# Mutating a nanobody against a Phaeodactylibacter nucleotidyl transferase domain

The nanobody covers a surface that combines a largely hydrophobic helix face, a short strand and the loop that follows it. This surface belongs to a polymerase nucleotidyl transferase domain-containing protein from Phaeodactylibacter. All structures and binding outcomes described here are computed rather than measured.

Target sequence: MEHSIFETNRTALQSICEKYRVSKLFAFGSVTTARFDYDKSDLDLMVELEHMPPIQKGEYLMAIWNELEQLFGRKVDLLTDQPIQNPYFRSEVFSTRQLIFDGQRKEVSC

Starting nanobody: QVQLQESGGGLVQAGGSLRLSCAASGSIFDDDLMGWYRQAPGKEREFVAAIDSDGDTKYADSVKGRFTISRDNAKNTVYLQMNSLKPEDTAVYYCAVLRFGGRLSAYWGQGTQVTVSS

This is the structural model for those sequences.
Amino acid sequence: MEHSIFETNRTALQSICEKYRVSKLFAFGSVTTARFDYDKSDLDLMVELEHMPPIQKGEYLMAIWNELEQLFGRKVDLLTDQPIQNPYFRSEVFSTRQLIFDGQRKEVSC
Amino acid sequence: QVQLQESGGGLVQAGGSLRLSCAASGSIFDDDLMGWYRQAPGKEREFVAAIDSDGDTKYADSVKGRFTISRDNAKNTVYLQMNSLKPEDTAVYYCAVLRFGGRLSAYWGQGTQVTVSS
């Protein structure tokens, strides 16, 4: 087991997600496997935001993107919640993704 | 798949005005934002203004009240009217198209120099 890059940065990651009203953040692709190269690999993430006007959503997504790259010190490929058109990529994303932040757990006691 | 061409930069005296234009070619989606960023020497690129396809706008505090962004959807062109210019506005101004549906993407023009002399 390696320490997760997400656990190592948990406090800062949570702060970014709360600031920009992230409802869910997922990791997918190589970072979810033993093949992840901490020196070389891009970080593949998928983000869902709370509902907001499009101009606010765009501002927040760009800010999240920049702050995640600064936090993790590497290129981040950031997907949004729009439908994925390529069926092979869609299947890969949804079959490998792992939830790394859930903003709604704090609002709803299960 | 988006190419951007800026024009309208130049040298102007403090208190003066310039109008920047940015023509976009390629596929522009309804959810795309068009906007302007600027970068002064030795500083980080900073947000100036953005406009969506519905005409909603947002401005950086440093330019609000002096700059106006507008958009011609038929020509896929965005404009930045810059009034009451200050030496602090001196920078390379970049047009941007921000695409946040699906994979986040940013498309940038090559930039146009704006120099405001005192």
């Amino acid at each position: 087991m390696e320490h997760s890059i997400f656990e190592t940065n948990r406090t800062a990651l949570q702060s970014i997600c709360e600031k920009y009203r992230v409802s869910k953040l997922f990791a997918f692709g190589s970072v979810t496997t033993a093949r992840f190269d901490y020196d070389k690999s891009d970080l593949d993430l998928m983000v869902e935001l709370e509902h907001m006007p499009p101009i606010q959503k765009g501002e927040y997504l760009m800010a999240i993107w920049n702050e995640l790259e600064q936090l993790f010190g590497r290129k981040v490929d950031l997907l949004t919640d729009q439908p994925i058109q390529n069926p092979y990529f869609r299947s890969e994303v949804f079959s490998t993704r792992q939830l790394i932040f859930d903003g709604q757990r704090k609002e709803v006691s299960c | 798949q988006v190419q951007l061409q800026e024009s309208g930069g130049g040298l102007v005296q403090a208190g003066g005005s310039l109008r920047l234009s940015c023509a976009a070619s390629g596929s522009i989606f309804d959810d795309d934002l068009m906007g302007w960023y600027r970068q002064a020497p030795g500083k980080e690129r900073e947000f100036v203004a953005a406009i969506d396809s519905d005409g909603d706008t947002k401005y950086a505090d440093s330019v609000k009240g002096r700059f106006t962004i507008s958009r011609d959807n038929a020509k896929n062109t965005v404009y930045l009217q810059m009034n009451s210019l200050k030496p602090e506005d001196t920078a390379v101004y970049y047009c941007a198209v921000l695409r946040f549906g699906g994979r986040l993407s940013a498309y940038w023009g090559q930039g146009t120099q704006v120099t405001v002399s005192s």

Numbering is sequential along each chain and follows no antibody scheme. Each step makes one mutation in the parent sequence, the best design so far, which changes only where stated.

## CDR3 and CDR1 beside the target's helix and loop

Step 1 makes A106G in CDR3, where the alanine rests against target W65. Predicted engagement of the target wanes sharply. The variant cannot be placed reliably on the target, so its contacts are unknown. Glycine may cost both a small hydrophobic contact and some backbone rigidity.

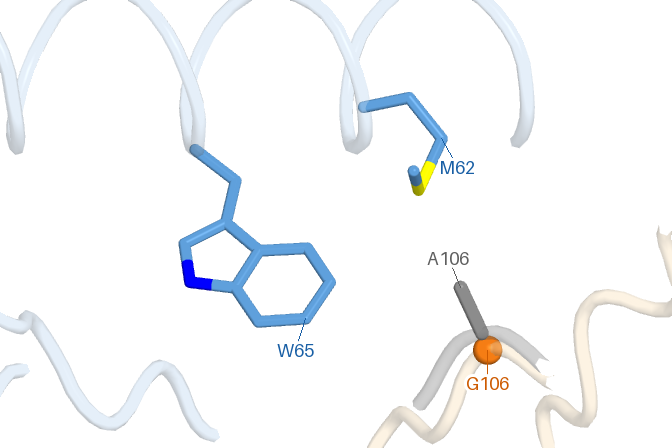
A106G laid onto the parent's pose near target M62 and W65, with the old side chain gray, the new one orange and target residues blue. The close-ups each come from a single predicted structure, whose polar contacts are dashed; some don't hold up in repeat predictions, and the text doesn't count them.

Step 2 makes D31E in CDR1, at an aspartate with no consistent target contact. The mutation leaves predicted affinity about as it is. Glutamate also finds no lasting partner, which probably explains the tolerance, although binder E44 gains a hydrogen bond to target Q70.

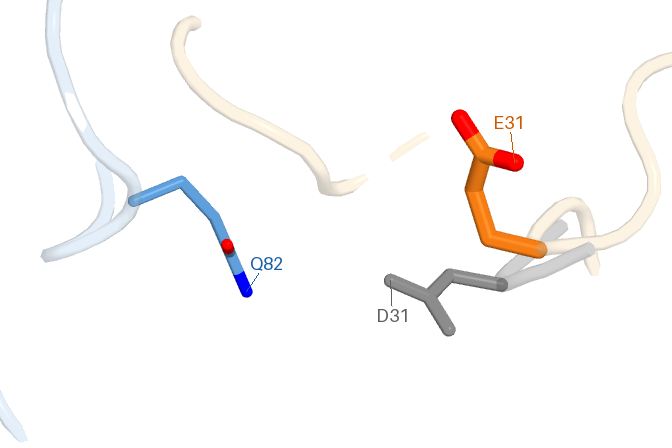
D31E with target Q82.

Step 3 introduces G101S at a CDR3 glycine that grazes target T80 and Q82. Relative to the parent sequence, computed affinity stays near baseline. Serine only brushes Q82, so its hydroxyl seems to add little.

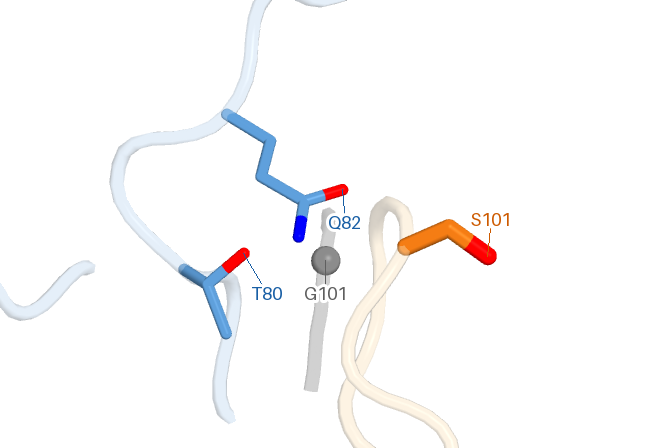
G101S with target T80 and Q82.

Step 4, G102R, replaces a CDR3 glycine whose backbone hydrogen-bonds to target T80. The variant is expected to bind about equally well. Arginine keeps the bond between the backbones and reaches target L79, I84 and F89, while binder F100 loses its backbone bond to T80. That loss, or the cost of ordering a long side chain, may offset the added packing.

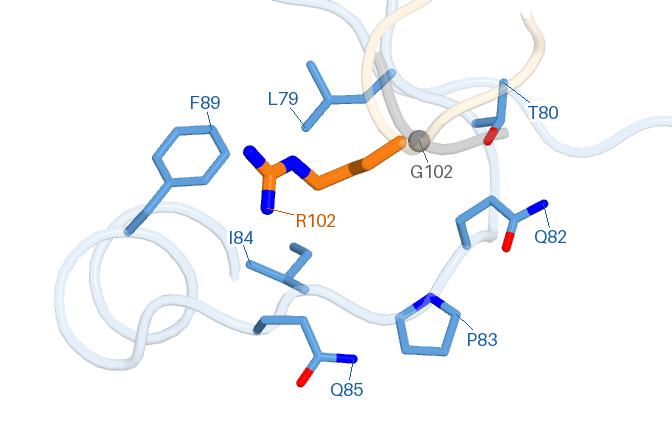
G102R with target L79, T80, I84, F89 and neighboring residues.

## CDR2 at the start of the helix

Step 5 makes K58R in CDR2, where lysine lies against target I55 and E59 and forms a salt bridge with the latter. This mutation raises predicted affinity and enters the parent sequence. Arginine preserves those interactions and also meets target Q56. Its broad guanidinium group plausibly covers more of the helix while still pairing with the acid.

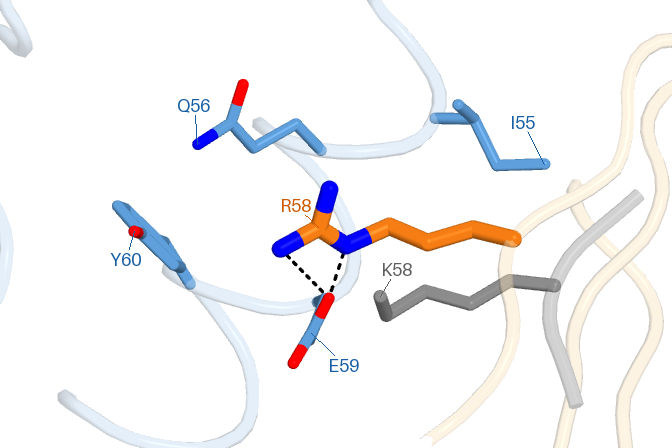
K58R with target I55, Q56, E59 and Y60.

## CDR3 between the loop and the helix

Step 6 tries G101S in the K58R background, where the glycine still skims target T80 and Q82. The variant is predicted to bind about as well as the parent sequence. Serine stays in marginal contact with both, and binder A106 gains a contact with target W65 without evident benefit.

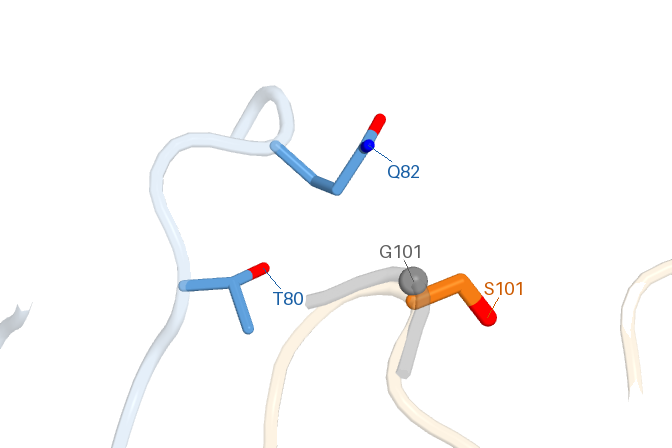
G101S with target T80 and Q82.

Step 7, A106M, enlarges an alanine that touches target M62 in the current parent sequence. Modelled engagement of the target weakens. Methionine still meets M62, but binder L33, F47 and A50 lose contact with target G58, E59 and I55, respectively. The extra bulk may shift the nanobody on the helix. Together with the glycine result, this suggests a site sized for a methyl group.

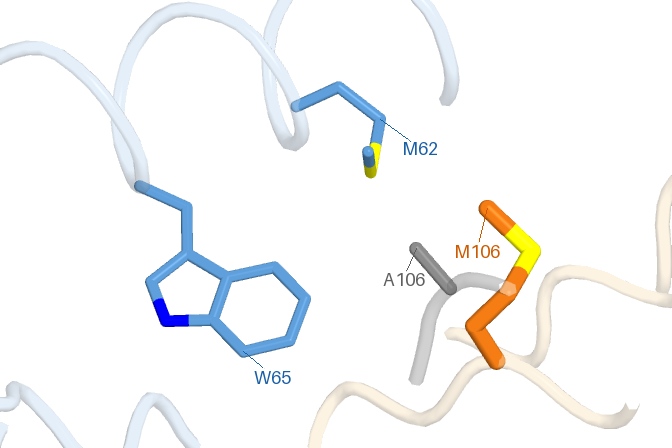
A106M with target M62 and W65.

Step 8 makes G102P at the glycine whose backbone bonds to target T80. The mutation greatly improves predicted affinity and is carried forward. Proline retains the backbone pairing and lies against target I84. Binder G101 takes over from F100 in bonding to T80, while binder L104 gains contact with T80 and A106 with target W65. Arginine also reaches I84 without benefit, so the likelier explanation is that the proline ring holds CDR3 in a shape suited to binding.

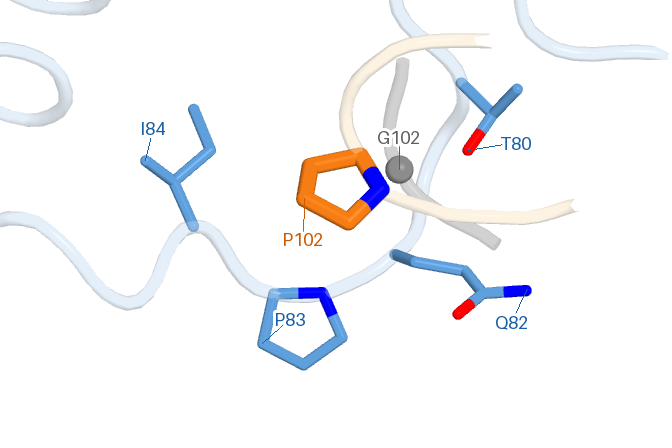
G102P with target T80, Q82, P83 and I84.

Step 9, F100I, replaces a CDR3 phenylalanine that sits against target G58 and L61. Computed affinity rises above that of the parent sequence, and the mutation is kept. Isoleucine retains only the L61 contact. Elsewhere, binder P102 gains target Q82 and binder L33 loses target G58. The contacts do not clearly explain the gain, though a compact hydrophobic side chain may fit this loop more easily.

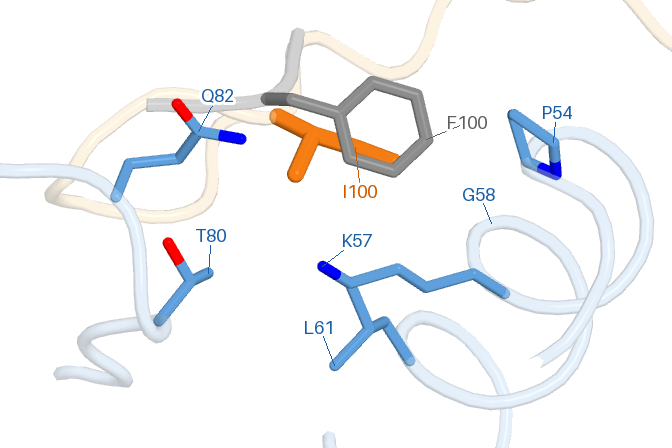
F100I with target G58, L61, T80, Q82 and neighboring residues.

## CDR3 on the helix face

Step 10 introduces L98R at a leucine that covers target G58 and M62. The variant is expected to bind far worse. Arginine still touches M62, but binder Y37 loses that residue and binder L104 loses target T80. New packing of binder R58 with target E59, and of I100 with target G58, does not compensate. A charge is probably costly to bury against this nonpolar patch.

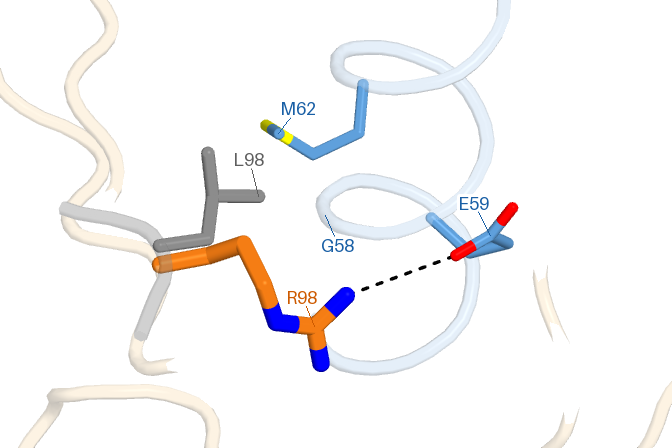
L98R with target G58, E59 and M62.

Step 11 makes L104I. The leucine nestles among target L61, W65, L78 and T80, and its backbone hydrogen-bonds to that of L78. The effect is to lower predicted affinity. Isoleucine keeps all of these interactions except the one with T80, and binder I100 gains a backbone bond to target Q82. The two side chains are isomers, so branching nearer the backbone presumably fits the pocket less well.

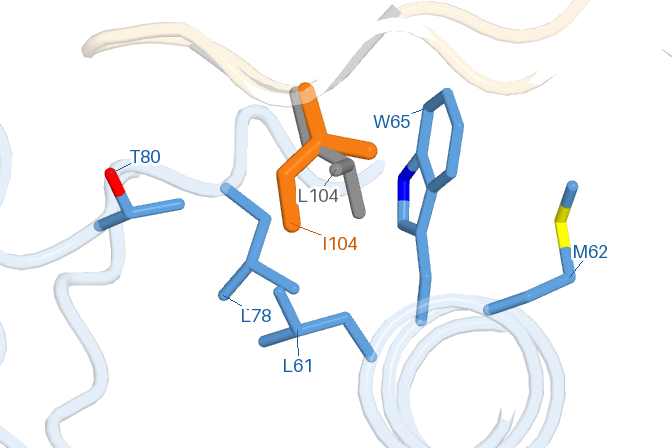
L104I with target L61, M62, W65, L78 and T80.

Step 12, I100D, puts an acid in place of the isoleucine that contacts target L61. In the model, the variant binds much more weakly. Aspartate gives up L61 and hydrogen-bonds to target Q82. Binder P102 loses target P83, while binder L33 regains target G58. One polar bond probably cannot repay the lost hydrophobic contact and the partial desolvation of a carboxylate.

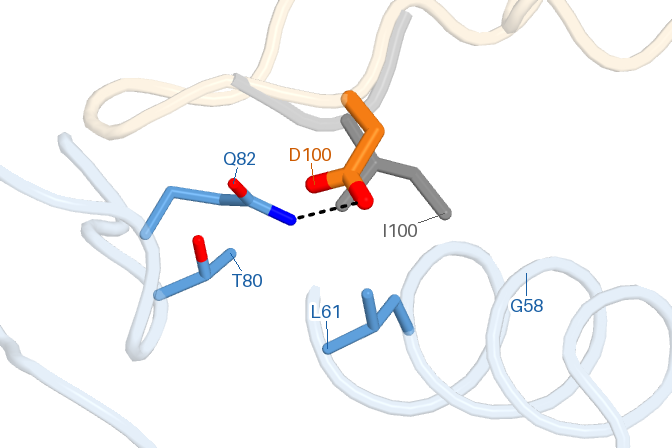
I100D with target G58, L61, T80 and Q82.

## The target strand and the CDR2 rim

Step 13 makes R103H in CDR3, where arginine forms a salt bridge with target D77 and leans on L79. Predicted engagement persists essentially unchanged. Histidine hydrogen-bonds to D77 and contacts target L79 and F89, apparently an even trade for the ion pair.

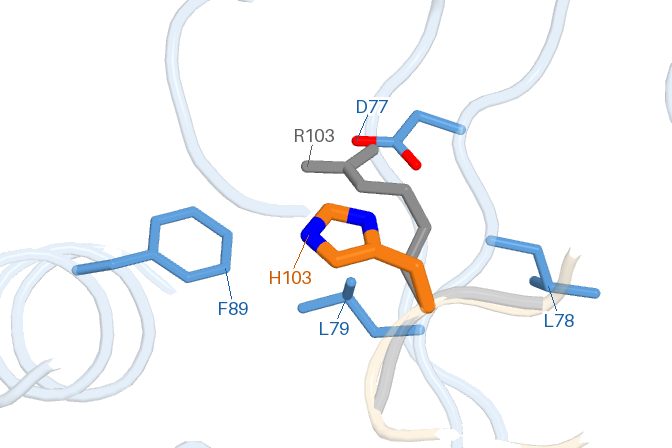
R103H with target D77, L78, L79 and F89.

Step 14, R103Y, replaces the same arginine beside target D77 and L79. This leaves computed affinity much as it is. Tyrosine lies across target D77, L79 and F89. Binder I100 and P102 gain interactions with target T80, while L104 loses its own and P102 parts from target Q82 and P83. Ring packing again seems able to stand in for the salt bridge.

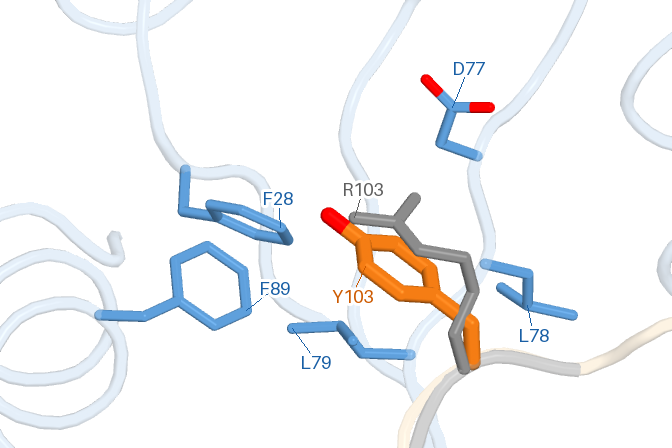
R103Y with target F28, D77, L78, L79 and F89.

Step 15 introduces D56Y at a CDR2 aspartate in only glancing contact with target I55. Predicted affinity remains near the level of the parent sequence. Tyrosine engages I55 just as lightly, suggesting a position too peripheral for the larger side chain to matter.

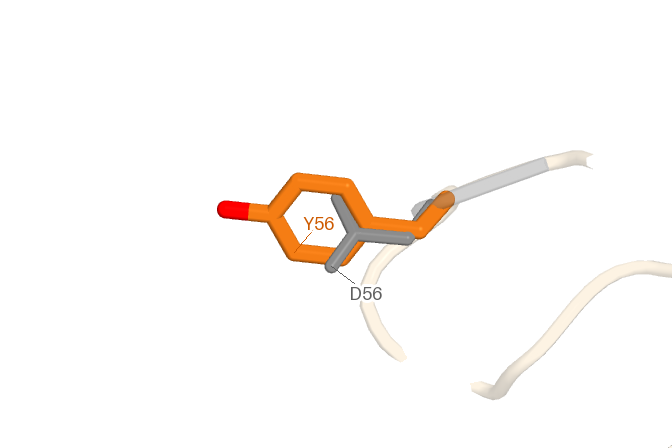
D56Y, with no target residue close enough to be drawn.

Step 16 makes L104P at the CDR3 leucine that contacts target L61, W65, L78 and T80 and pairs with the L78 backbone. The variant is expected to bind far worse. Proline keeps only W65 and T80 and, lacking an amide hydrogen, cannot donate a backbone hydrogen bond. Binder Y37, P102 and A106 lose target M62, I84 and W65, respectively, although binder I100 gains target K57 and G58. Losing both the strand pairing and part of the pocket packing likely unsettles the wider interface.

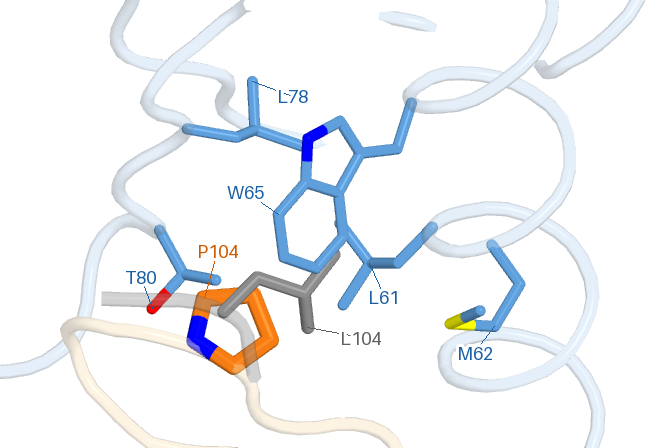
L104P with target L61, M62, W65, L78 and T80.

## The whole interface

The best design carries K58R, F100I and G102P. It is predicted to bind far better than the starting nanobody, and its interface is modelled with confidence.

Final nanobody: QVQLQESGGGLVQAGGSLRLSCAASGSIFDDDLMGWYRQAPGKEREFVAAIDSDGDTRYADSVKGRFTISRDNAKNTVYLQMNSLKPEDTAVYYCAVLRIGPRLSAYWGQGTQVTVSS

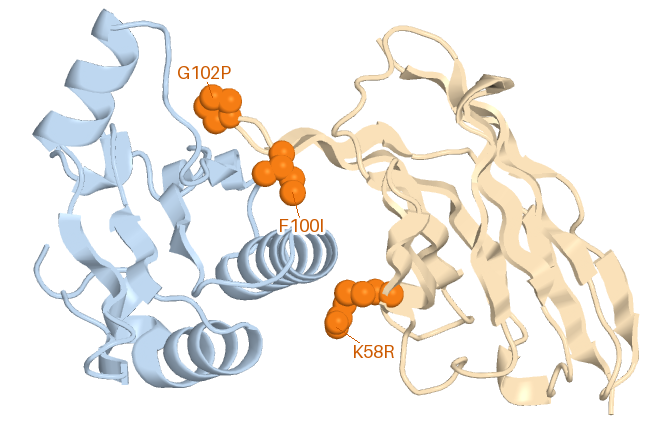
The final complex, with the target pale blue, the binder pale orange and the side chains that differ from the start as orange spheres.

The predictions favor a binder that covers the target helix with well-fitted nonpolar side chains. Leucine suits binder position 104, among target L61, W65 and L78, and position 98, over target G58 and M62. Isoleucine is preferred at 100 and alanine at 106. Framework residues Y37 and W108 also contact target M62, although their importance is untested.

Along the strand and loop, the models favor backbone hydrogen bonds from binder 104 to target L78 and from binder 102 to target T80, with proline at 102. Arginine is preferred to lysine at binder 58, opposite target E59. Binder position 103 accepts arginine, histidine or tyrosine, and the mutations tried at 31, 56 and 101 make little predicted difference.

The predictions argue against a charged residue such as arginine at binder 98 or aspartate at 100, against glycine or methionine at 106, and against isoleucine or proline at 104. Proline appears useful where it preserves the backbone pairing with this target and costly where it removes it.